Q: A proline on a target loop lies against the binder's first helix. It belongs to a DUF1971 domain-containing protein from Alphaproteobacteria, and its partner is a 75-residue minibinder.

The target is: MSTPPPEGPLPYKCTPVFDENTLPAGLRKEHRTKPGVWGVIRVLEGRLRYHVLDPVSETILDPDCPGLVLPDQPHFVEPLGPMRIQVEFYDRMPAHAHPLRTGKLGLSAFSG

The starting binder, our first template, is: NRRRRDERRARRDMARLERFAKRMFDIVKKNAAFAAAGDKSKAARASLAAEKELLREYNKFMDGDLTFLGFSFKQ

Here is the predicted structure of the unmutated complex.
């Protein structure tokens, strides 16, 4: 394992890795998670703009700055050039997403 | 157990994504060559239509798959 195990809950599912060409259209326009579902947007390479719509905010995500998706929160993402990302889904608040906004990394294995 | 089932599903999802990505890469490359050559033949137009259809199929599949994972999309 190339990184220490994350502290706190583990994701119940992950997406495949998407790049700027395979990122589905549904993620590039307003969507949300189901009630009770948190997400973490892991950036493996490159950068993307993470748009939260209520309340409105924008964040540049990169390998040192993952995105936290709160349950039922309208949002979308916008690649800023070549990039590779993976979304993790949690049934409770992910503890390591909070430290990752401060530059701390806690990557899980790709696709489990 | 749950971990093994999740790993098997992830492998299937990855394989499916790789297949769609390969098909998209191939047709986008082909269509870029048609565009660079200024080729407006029946074959070039059919290839562009095929790209649009493949993209539509891909996004429809991914919306379903992402919904199962935990996203909610407006229908």
């Amino acid at each position: 394992m190339s990184t220490p195990p994350p502290e706190g809950p583990l994701p119940y599912k992950c997406t495949p890795v998407f790049d700027e060409n395979t990122l589905p259209a549904g993620l590039r326009k307003e969507h949300r998670t189901k009630p009770g579902v948190w997400g973490v947007i892991r950036v493996l390479e490159g950068r993307l703009r993470y748009h939260v719509l209520d309340p409105v905010s924008e964040t540049i995500l990169d390998p040192d700055c993952p995105g936290l998706v709160l349950p039922d929160q309208p949002h979308f993402v916008e690649p800023l050039g070549p990039m590779r990302i993976q979304v993790e889904f949690y049934d409770r608040m992910p503890a390591h997403a909070h430290p990752l906004r401060t530059g701390k990394l806690g990557l899980s294995a790709f696709s489990g | 157990n749950r971990r093994r089932r999740d790993e098997r599903r992830a492998r299937r999802d990855m394989a499916r994504l790789e297949r769609f990505a390969k098909r998209m890469f191939d047709i986008v490359k082909k269509n870029a060559a048609f565009a660079a050559a200024g080729d407006k033949s029946k074959a070039a137009r059919a290839s562009l239509a095929a790209e649009k259809e493949l993209l539509r199929e891909y996004n429809k599949f991914m919306d379903g798959d992402l919904t199962f994972l935990g996203f909610s999309f407006k229908q």

How are candidates judged?

A: Each is compared with the template, the best design so far. All structures and binding outcomes are computer predictions, not measurements.

Q: The binder's K74, in its tail loop, has no steady target contact. What does K74P do?

A: It ranks worse, and no reliable pose emerges. No lost contact explains this, though proline may restrict the tail's backbone.

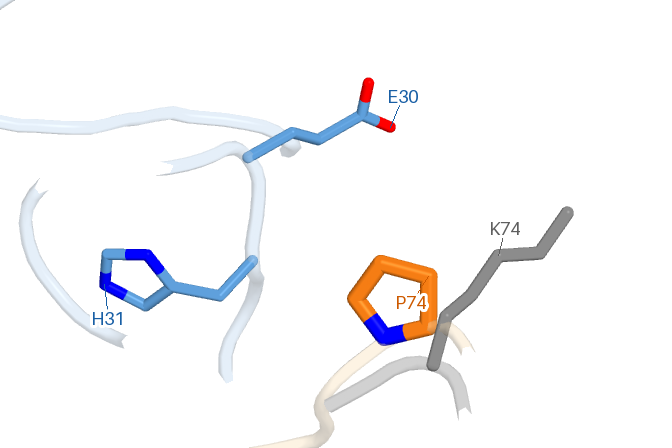
K74P, with the old side chain gray, the new one orange, and target residues E30 and H31 blue. The close-ups each come from a single predicted structure, whose polar contacts are dashed; a bond that most other predictions lack is treated as absent in the text.

Q: In binder helix 1, L17 rests on that target proline, P16. What about L17K?

A: Predicted affinity is far lower. The binder cannot be placed with confidence, perhaps because a charged lysine is a poor partner for the nonpolar proline ring.

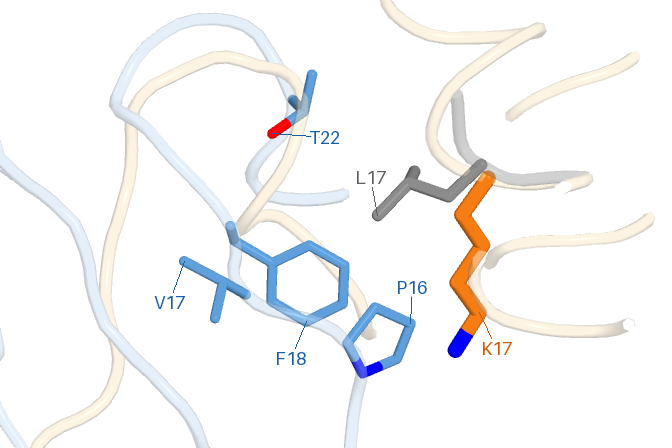
L17K overlaid on the template's pose, with target P16, V17, F18 and T22.

Q: The tail's F73 lies against target G26, L27 and H31. How does F73A fare?

A: This candidate ranks far worse and has no dependable pose. This template may rely on the ring to hold its tail down.

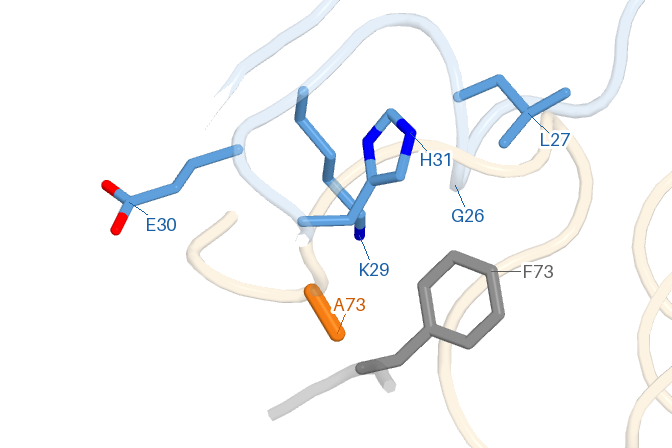
F73A overlaid on the template's pose, with target G26, L27 and H31.

Q: The tail's G70 makes a backbone-to-backbone hydrogen bond with target K34. What follows from G70D?

A: It is predicted to impair binding severely, leaving the pose uncertain. Backbones this close may leave little room for a side chain.

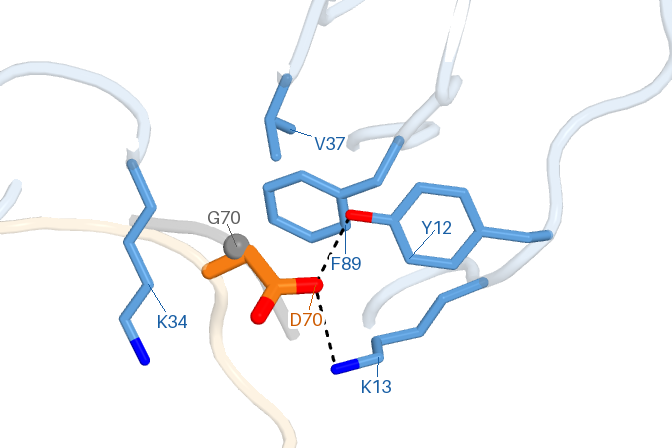
G70D near target Y12, K34, V37 and F89.

Q: D6, in helix 1, forms a salt bridge with target K13. And D6W?

A: Predicted affinity is lower, with no convincing pose. Tryptophan cannot pair with the lysine's positive charge, which probably contributes.

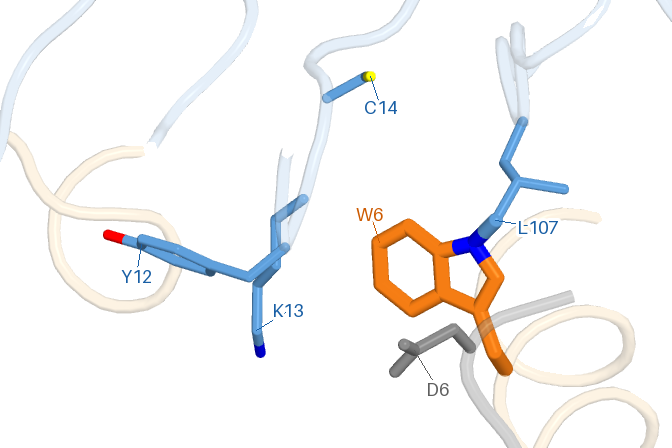
D6W near target Y12, K13 and C14.

Q: D65, in binder helix 2, makes no consistent contact with the target. What does D65F do?

A: It is predicted to improve binding and becomes the template. F65 settles against target P16. Aromatic faces pair well with proline rings, so the gain plausibly comes from replacing an unengaged charge with a nonpolar contact.

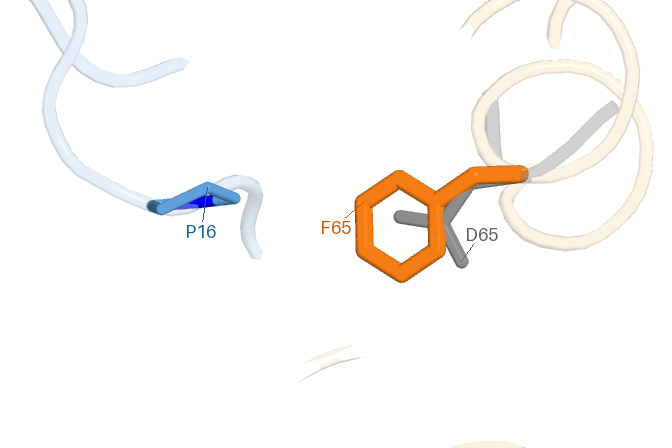
D65F beside target P16.

Q: The binder's L69 touches target K13, T15 and F89, and its backbone hydrogen-bonds to target Y12. What about L69G?

A: That ranks worse. The backbone bond survives, and binder F71 gains a contact with target H75, but the leucine's packing is gone. Glycine probably leaves a gap and may loosen the end of helix 2.

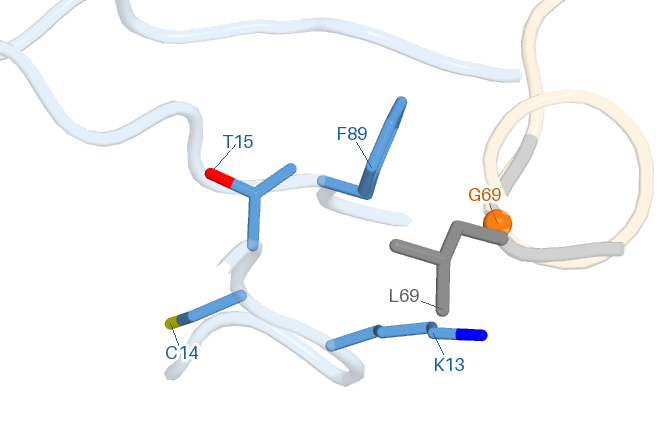
L69G among target K13, C14, T15 and F89.

Q: M24, in helix 1, leans on target T22. How does M24L compare?

A: Predicted affinity is about the same, so the template keeps methionine. Leucine only grazes that threonine, suggesting that close packing here adds little.

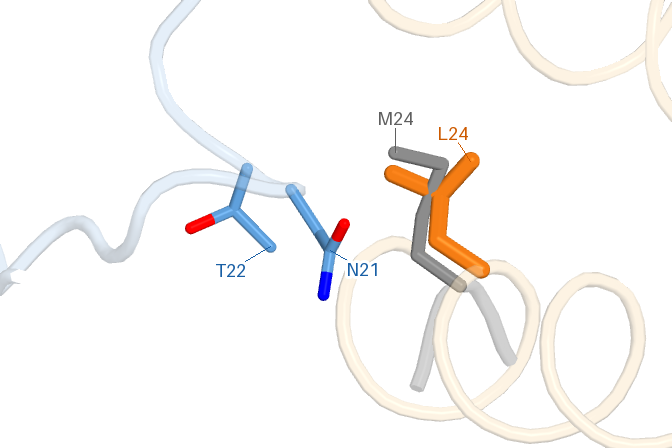
M24L beside target N21 and T22.

Q: Back at binder G70, bonded to the backbone of target K34, what happens with G70R?

A: It ranks far worse, without a trustworthy pose. Since both charges fare badly here, size or backbone geometry is the likelier cause.

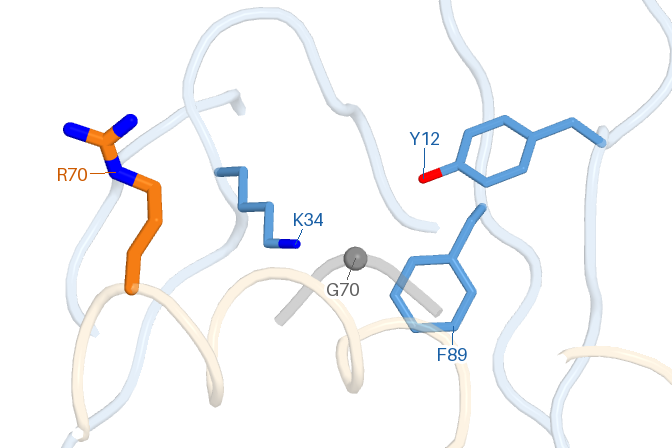
G70R overlaid on the template's pose, with target Y12, K34 and F89.

Q: Binder L17 still sits on target P16. What does L17H do?

A: Predicted affinity is far higher, and this candidate, which retains F65, becomes the template. H17 touches both P16 and F18 of the target, while binder A10 gains a contact with target K13. A flat, largely neutral ring probably suits the proline and phenylalanine better than branched leucine or charged lysine does.

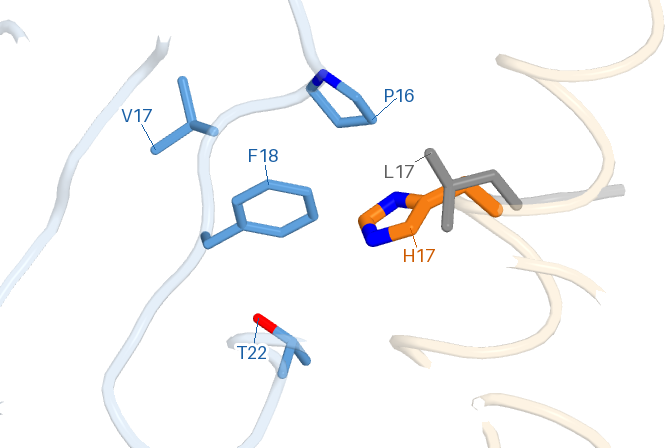
L17H near target P16, V17, F18 and T22.

Q: And G70P, at the binder glycine that pairs with target K34?

A: Predicted affinity is far lower. P70 keeps the backbone bond and meets target V37 and F89. Binder K74 gains a salt bridge with target E30, and binder F68 a backbone hydrogen bond to target K13. However, binder A10 and Y58 lose their packing on target K13 and P24, respectively, and binder N59 loses its hydrogen bond to target A25. Accommodating proline seems to shift the rest of the binder, so new contacts need not mean a better fit.

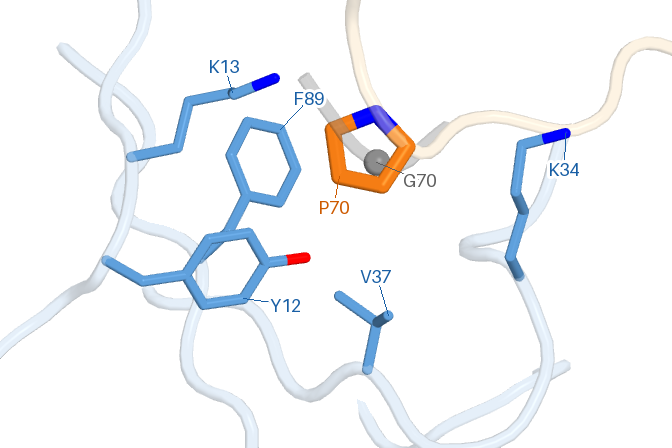
G70P near target K13, K34, V37 and F89.

Q: Binder K74 still lacks a steady partner. How does K74P fare on this template?

A: The ranking is essentially unchanged, and lysine stays. P74 just brushes target E30 and H31. The substitution's earlier cost may vanish because H17 and F65 now steady the interface elsewhere.

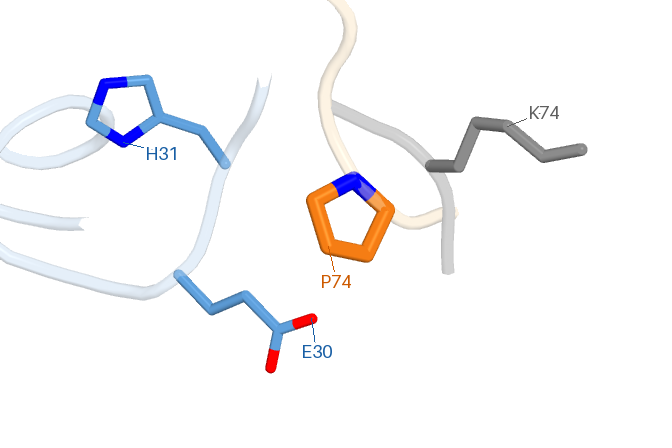
K74P beside target E30 and H31.

Q: L66, in helix 2, nestles against target P24 and L27. What about L66R?

A: It is predicted to impair binding greatly, and no clear pose results. Arginine would probably bury a charge against those nonpolar side chains.

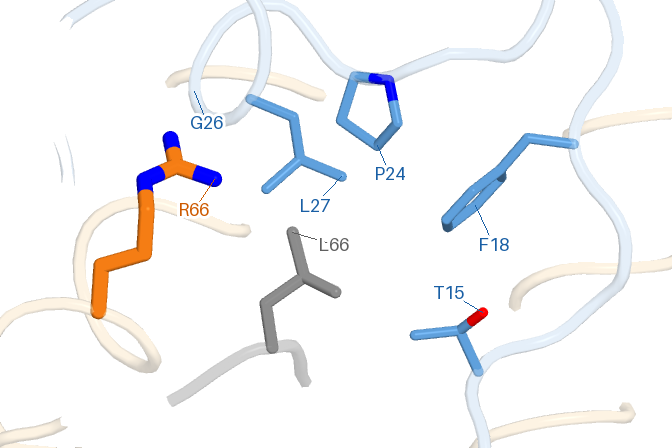
L66R overlaid on the template's pose, with target F18, P24 and L27.

Q: The binder's A10 contacts target K13. What comes of A10M?

A: It ranks about level, so alanine remains. M10 only skims target K13 and C14, while binder V28 picks up a contact with target N21. The longer side chain apparently finds little to grip.

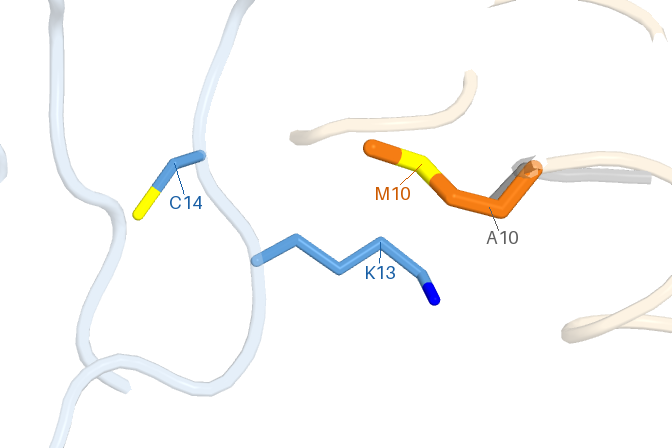
A10M beside target K13 and C14.

Q: N59, in helix 2, touches target A25 and hydrogen-bonds to its backbone. And N59W?

A: This candidate ranks far worse. Tryptophan still touches that alanine but loses the bond, and binder M24 and Y58 lose their packing on target T22 and P24, respectively. The bulky ring may push the neighboring surfaces apart.

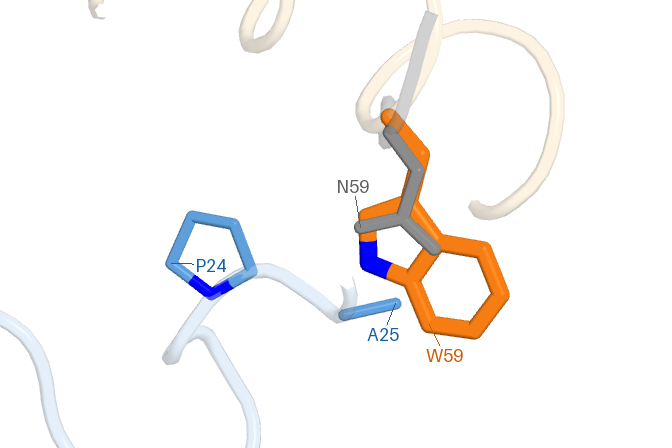
N59W beside target P24 and A25.

Q: Binder F73 covers target G26, L27 and H31. What does F73S do?

A: Predicted affinity hardly moves, and the template keeps phenylalanine. S73 has no lasting target contact, and binder F71 loses touch with target V87. The contacts don't explain why serine is tolerated when alanine is so costly. H17 and F65 may make the ring dispensable, but the template and the replacement both differ, so that remains an inference.

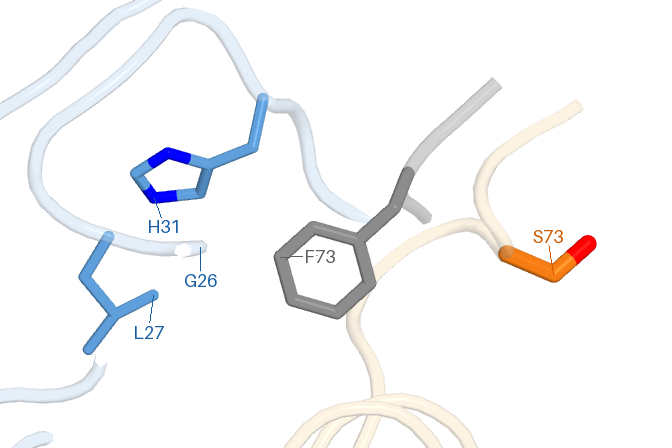
F73S near target G26, L27 and H31.

Q: Which design ranks best overall?

A: The one carrying D65F and L17H, which ranks far better than the start and has a confidently predicted interface.

Its sequence is: NRRRRDERRARRDMARHERFAKRMFDIVKKNAAFAAAGDKSKAARASLAAEKELLREYNKFMDGFLTFLGFSFKQ

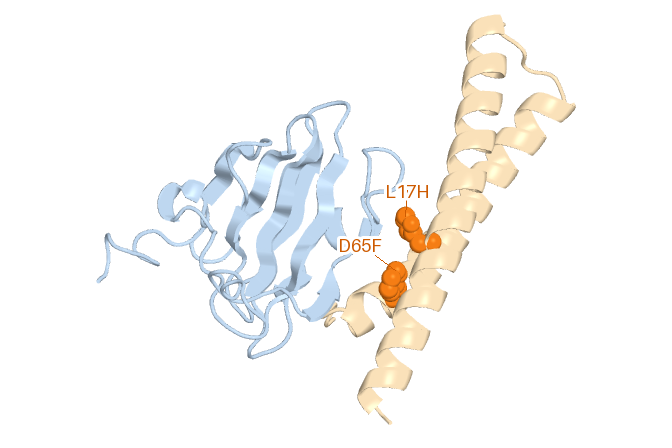
The whole final complex, with the target pale blue, the binder pale orange, and the side chains from L17H and D65F as orange spheres.

Q: What does this target want from a binder?

A: The predictions favor rings around target P16: phenylalanine at binder position 65 and histidine at 17, which also reaches target F18. Along helix 2, they favor leucine at 66 against target P24 and L27, leucine at 69 against target K13, T15 and F89, and a compact hydrogen-bonding asparagine at 59. In the tail, they favor glycine at 70, paired with the backbone of target K34. Aspartate at binder position 6 is preferred to tryptophan, at least in the starting design.

Binder M14, Y58, M62 and F71 also line the modelled interface, though no substitution tests them. Binder positions 10 and 24 tolerate the nonpolar swaps tried, while 73 and 74 show tolerance only on the improved template.

The predictions argue against lysine or arginine on the nonpolar patches facing binder positions 17 and 66, a bulky ring at 59, loss of the side chain at 69, and replacement of the glycine at 70.